The target is a phage protein.

Target sequence: MKVEDIKETRDGRRVRIICVDAKVANNSYNIVGLIKGKDGNDFIEWWDEKNVVDGYILANSNPSDRDIKL

Starting minibinder sequence: GKLTPQPIRLEPRLVLFAVDENGNPAAAFSIDASLVPEAQIPKLAREAVAIAERQIKELEKEGAPDATAREEIVVDGKTFPADVRIRRPQ

A model of the two together, with the target as the first chain:
Amino acid sequence: MKVEDIKETRDGRRVRIICVDAKVANNSYNIVGLIKGKDGNDFIEWWDEKNVVDGYILANSNPSDRDIKL
Amino acid sequence: GKLTPQPIRLEPRLVLFAVDENGNPAAAFSIDASLVPEAQIPKLAREAVAIAERQIKELEKEGAPDATAREEIVVDGKTFPADVRIRRPQ
């Protein structure tokens, strides 16, 4: 995964990756991206690229519509 | 809970994480980096945390786990448009 990669969420929204090496406090979140919302406006989201379940990078502990499809 | 700001400059975006006492991001703000002088980042980060703390209290009253919004952060009379994502840790 690289900066400016275009990905897709579980629910089909576009994600533009803007950071892959984030260092945020004492957690493992390293991916930051802009999800194009259904209203056409971007909103920010963050992921741990190692939190992979069933072909998705999860945004939370459980599967969500914001998970990045691999 | 008390939030601590963590700004990250990622051209073309300035990202301001608001981090809780457990080290988890509870919110993040995304601002066009070209609009923000380096000298203003500390004040911007403090104002962003204040906004995040208020918005989290509103979400708790509504029983909602997260939100997205557009905010205007005001520092020294200047307005900085920001996209904000609030996500309570799980």

All structures and effects on binding described here are computed, and none has been measured.

The first candidate combines I8K, P25L and R87W in the binder, and the result is a predicted loss. In the starting design, I8 only grazes the target, the loop residue P25 rests against target Y29 and W46, and R87 forms a salt bridge with target E45 amid several hydrogen bonds. Tryptophan cannot keep that charge pairing, a plausible cause, but the substitutions come together and the candidate cannot be placed reliably on the target. The starting design remains the baseline.

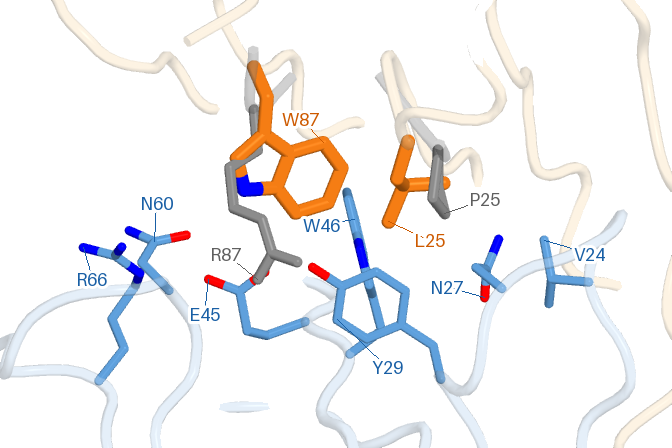
R87W and P25L laid onto the earlier pose, with old side chains in gray, new ones in orange, and target residues including Y29, E45 and W46 in blue. The close-ups each come from a single predicted structure, whose polar contacts are dashed; the discussion ignores those that don't recur across predictions.

F17V, in the binder's second strand, is predicted to diminish binding sharply. The phenylalanine lies against a hydrophobic patch formed by target V24, V32 and W46, whereas valine yields no dependable model of the complex. Valine is also nonpolar but is probably too short to fill the space.

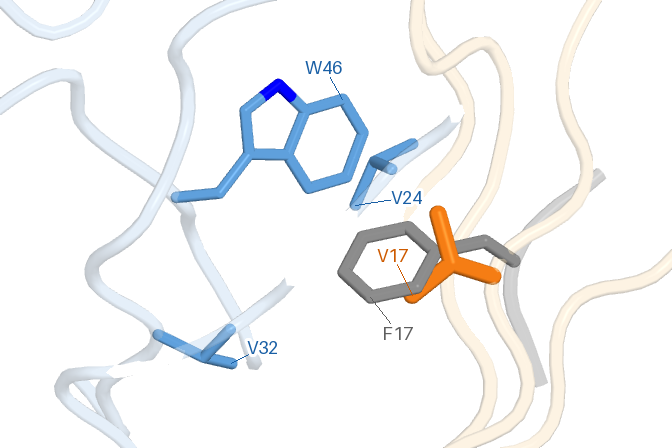
F17V beside target V24, V32 and W46.

In the fourth strand, T68S is computed to be unfavorable. Binder T68 touches the ring of target F43, and with serine the binding arrangement becomes uncertain. Serine keeps the hydroxyl and lacks only a methyl group, so the loss may reflect that group's packing, threonine's greater preference for strands, or both.

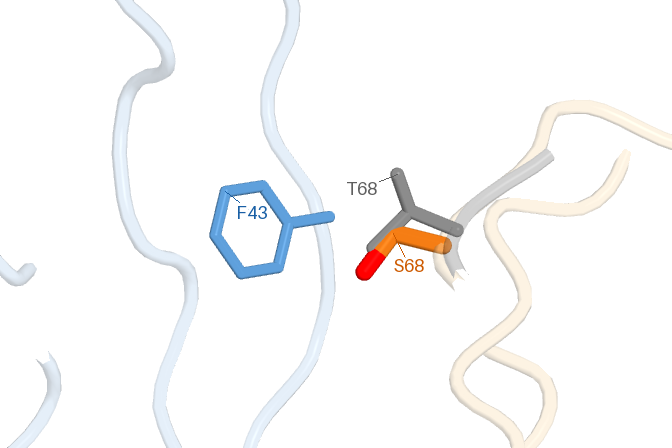
T68S with target F43.

Pairing L10D with R13L leaves predicted binding about the same, and the baseline stands. Binder L10 sits against target C19, while aspartate only brushes I18 and C19. At binder position 13, leucine trades the arginine's contact with target I18 for one with L34. The substitutions may offset each other, or both may matter little.

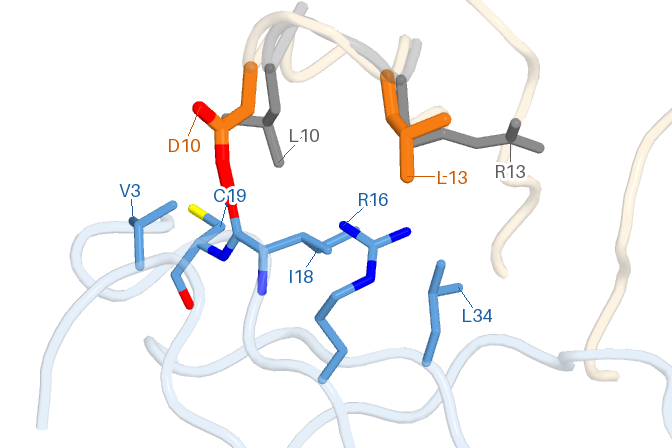
L10D and R13L near target R16, I18, C19 and L34.

The loop substitution P25I brings a predicted gain and is carried forward. Isoleucine retains proline's contacts with target Y29 and W46 and also reaches V24 and N27, suggesting that its branched side chain covers this largely nonpolar surface more fully. Other contacts shift too: binder R70 forms a salt bridge with target D39, binder L10 and D83 meet target V32 and F43 respectively, and binder F17 loses touch with target V32 and W46.

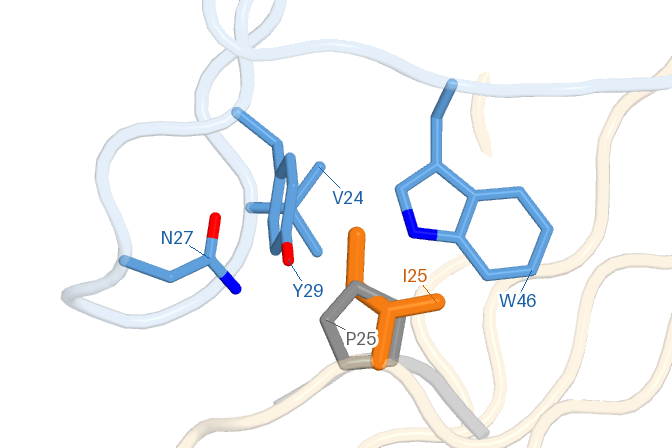
P25I among target V24, N27, Y29 and W46.

Against this new baseline, L3F in a loop and E58A in the helix give a predicted loss. Neither binder position engages the target consistently, before or after, so the contacts do not explain the result.

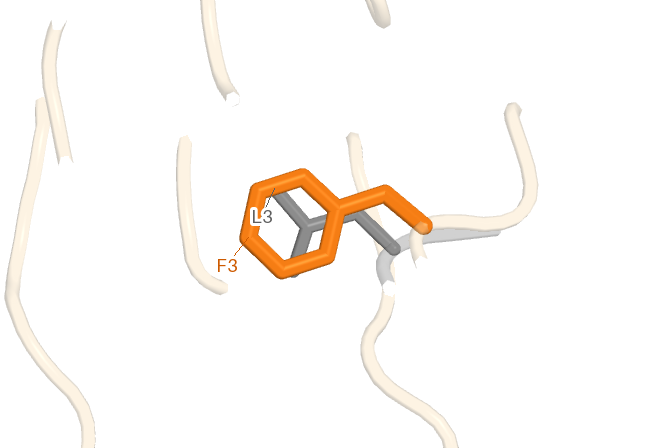
L3F, with no target residue close enough to be drawn.

The next candidate carries P5Q in the first strand and L35K in a loop, and is computed to be unfavorable. Old and new side chains alike lack lasting contact with the target. An effect on the binder's own fold is possible, but the interface offers no explanation.

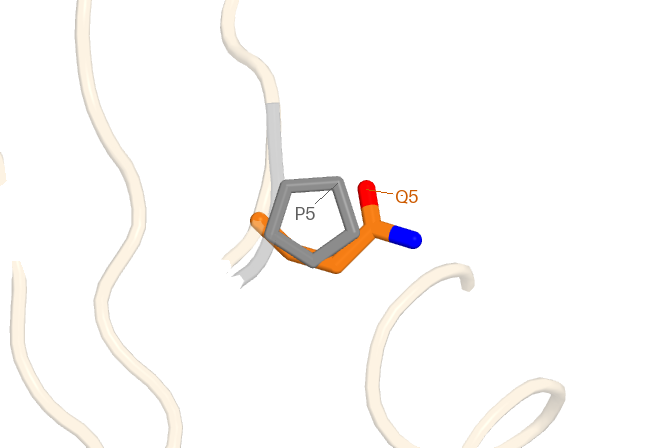
P5Q, shown with no target residue in range.

Together, F17M, I25F and R85F produce a large predicted loss. In the baseline, binder F17 and I25 both touch target V24, while R85 stretches across target F43, I44 and W46 and pairs its charge with E45. Phenylalanine at 85 forfeits that salt bridge, a ring at 25 may crowd the surface, and methionine replaces the flat ring at 17 with a flexible chain. No trustworthy complex emerges, and any of these changes could be responsible.

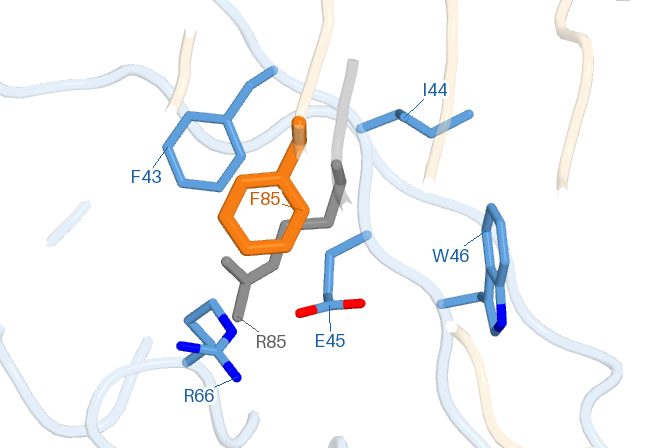
R85F with target F43, I44, E45, W46 and R66.

E11G, in the loop between the binder's first two strands, is predicted to boost binding and joins P25I in the baseline. Neither glutamate nor glycine makes a persistent target contact, so any benefit appears indirect. Glycine may ease the turn by allowing unusual backbone angles, or removal of the negative charge may help.

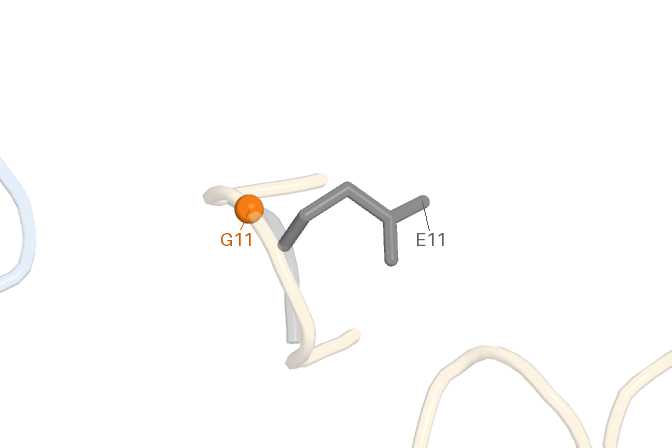
E11G, with no target residue near enough to show.

With I25W comes a large predicted loss. Binder I25 fits among target V24, N27, Y29 and W46, but the tryptophan candidate has no reliable bound position. The likeliest reading is that a site suited to isoleucine cannot accommodate a broad, rigid indole, however hydrophobic it is.

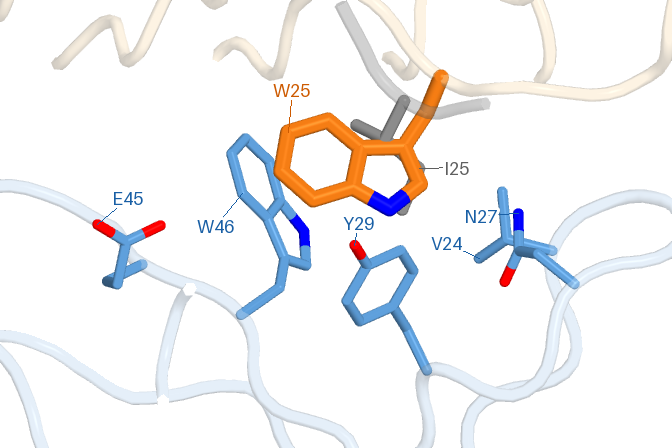
I25W surrounded by target V24, N27, Y29, E45 and W46.

One position along, in the third strand, A26F is computed to be unfavorable. Neither side chain holds a contact with the target, but the neighboring binder residue I25 loses its contact with target N27. The added bulk may nudge the adjoining loop, although this is thin evidence for a cause.

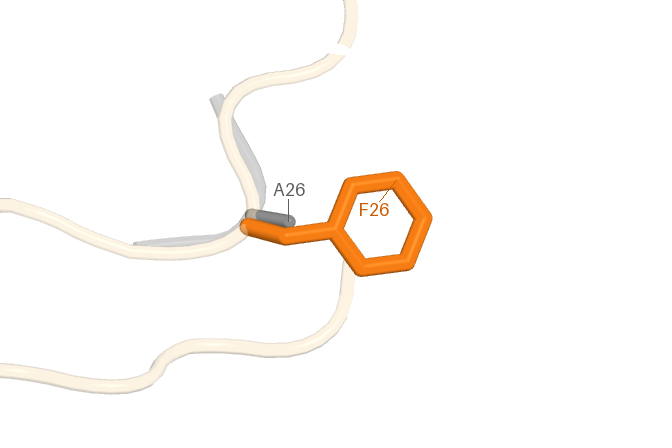
A26F, with no target residue within drawing distance.

The combination of L10I, P12E and G23Y is computed to be favorable, and all three enter the baseline. Binder I10 touches target I18, C19 and V32, just as leucine does, and E12 gives up proline's faint contact with target R16. Binder Y23 keeps the backbone hydrogen bond to target N27 and adds packing against A25. That added surface could help, but no substitution is isolated, and some contacts disappear, including those of binder I25 with target N27 and binder S30 with target I44.

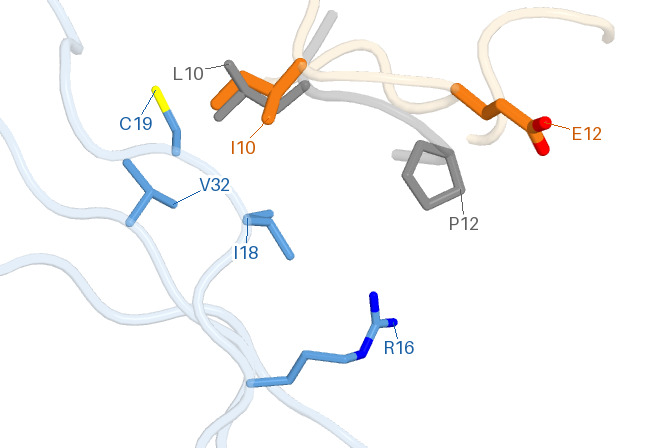
L10I and P12E alongside target R16, I18, C19 and V32.

Enlarging the second strand's aromatic residue through F17W is predicted to diminish binding. Phenylalanine at this stage touches only target V24, while tryptophan also reaches V32, I44 and W46. Meanwhile binder R87 loses its hydrogen bond to target Y29. The larger ring may win its contacts by displacing its neighbors, a reminder that broader contact need not mean a better fit.

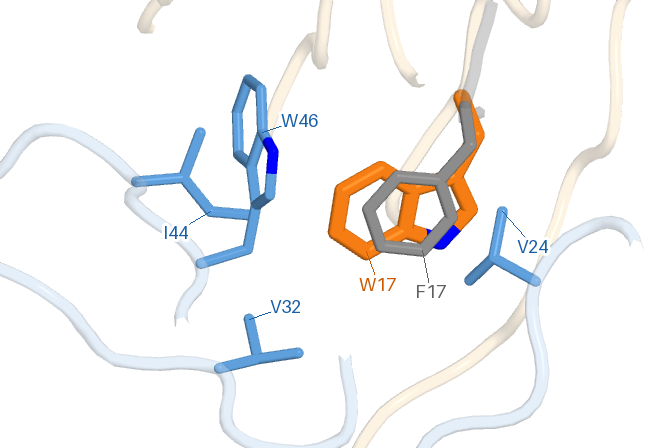
F17W with target V24, V32, I44 and W46.

A candidate bearing F17L and Y23F is computed to be strongly unfavorable. Baseline F17 meets target V24, and Y23 meets target A25 and N27, but the new complex is too uncertain to inspect. Because binder position 23 hydrogen bonds through its backbone, phenylalanine should be able to do the same. Suspicion therefore falls on losing the ring at 17, in line with F17V, though the two effects are not separated.

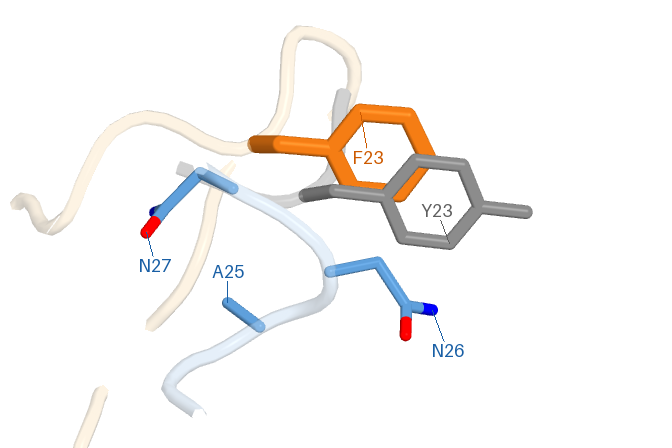
Y23F next to target A25, N26 and N27.

S30D and A67G, in the third and fourth strands, yield a predicted gain, and both are kept. Binder S30 has no stable target contact in the baseline, and aspartate only skims target L34; position 67 makes no lasting contact in either form. Elsewhere, binder Y23 shifts from target A25 to N26, binder Q6 loses a hydrogen bond to the backbone of target K23, and binder A28 parts from target I44. This suggests a small repositioning but does not account for the gain.

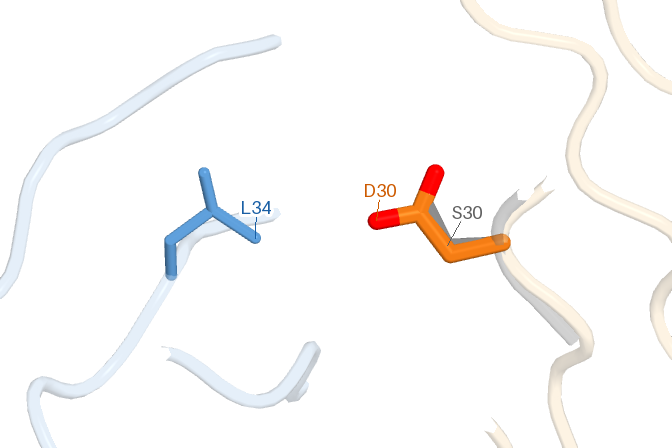
S30D near target L34.

Shortening a first-strand side chain with I10A results in a predicted loss. Isoleucine spans target I18, C19 and V32, whereas alanine reaches only I18. Renewed contacts of binder A28 with target I44 and binder R87 with target Y29 apparently do not compensate. Reduced hydrophobic coverage is a reasonable explanation, though the earlier tolerance of L10D alongside R13L suggests that its importance depends on context.

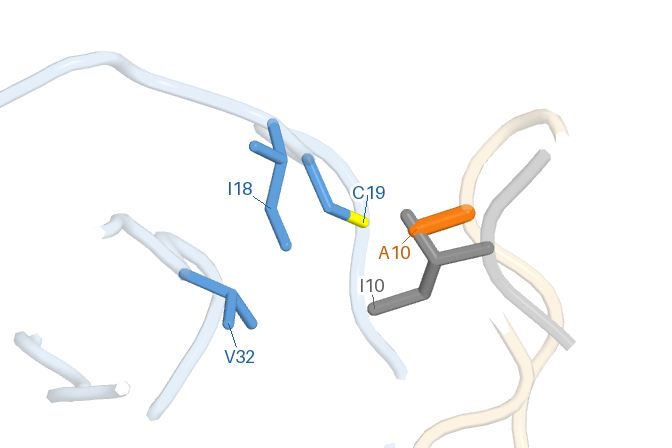
I10A with target I18, C19 and V32.

The best design overall carries L10I, E11G, P12E, G23Y, P25I, S30D and A67G. It shows a large predicted gain over the start, and its interface is modelled with confidence.

Final sequence: GKLTPQPIRIGERLVLFAVDENYNIAAAFDIDASLVPEAQIPKLAREAVAIAERQIKELEKEGAPDGTAREEIVVDGKTFPADVRIRRPQ

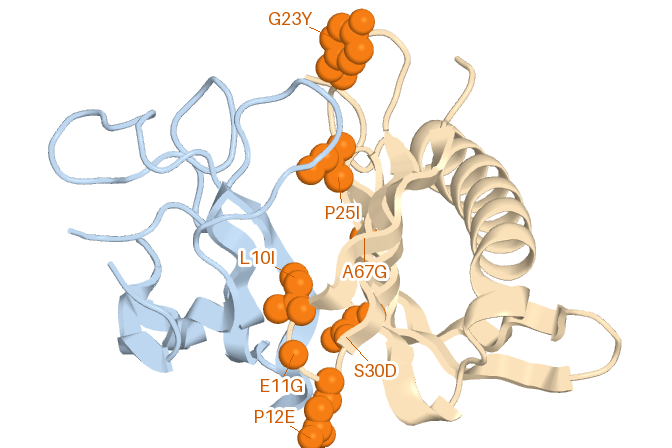
The whole final complex, with the target in pale blue, the binder in pale orange, and side chains that differ from the start as orange spheres.

For this target, the predictions favor a binder whose strands and loops present nonpolar side chains of closely matched size. The clearest preferences lie around target V24, Y29 and W46. Binder position 17 does best with phenylalanine: valine and tryptophan each lower predicted binding, and leucine and methionine appear only in losing combinations. Position 25 does best with isoleucine, which outperforms proline and, by a wide margin, tryptophan. Binder position 10 suits a branched aliphatic residue over target I18, C19 and V32, at least in the final design, and position 68 favors threonine over serine against target F43.

Beside this packing, the modelled interface rests on binder R85 and R87, which lie against target W46 and pair with E45, and on binder D66, which pairs with target R66. Keeping these charges is prudent, although the arginines are replaced only in combinations and D66 is never varied. Glycine is favored at binder position 11 despite having no steady contact, while E12, Y23, D30 and G67 are supported only as members of groups. The predictions argue against trimming the fitted hydrophobic side chains, enlarging positions 17 or 25 to tryptophan, exchanging the salt-bridging arginines for aromatic rings, and assuming that residues outside the interface can be changed freely.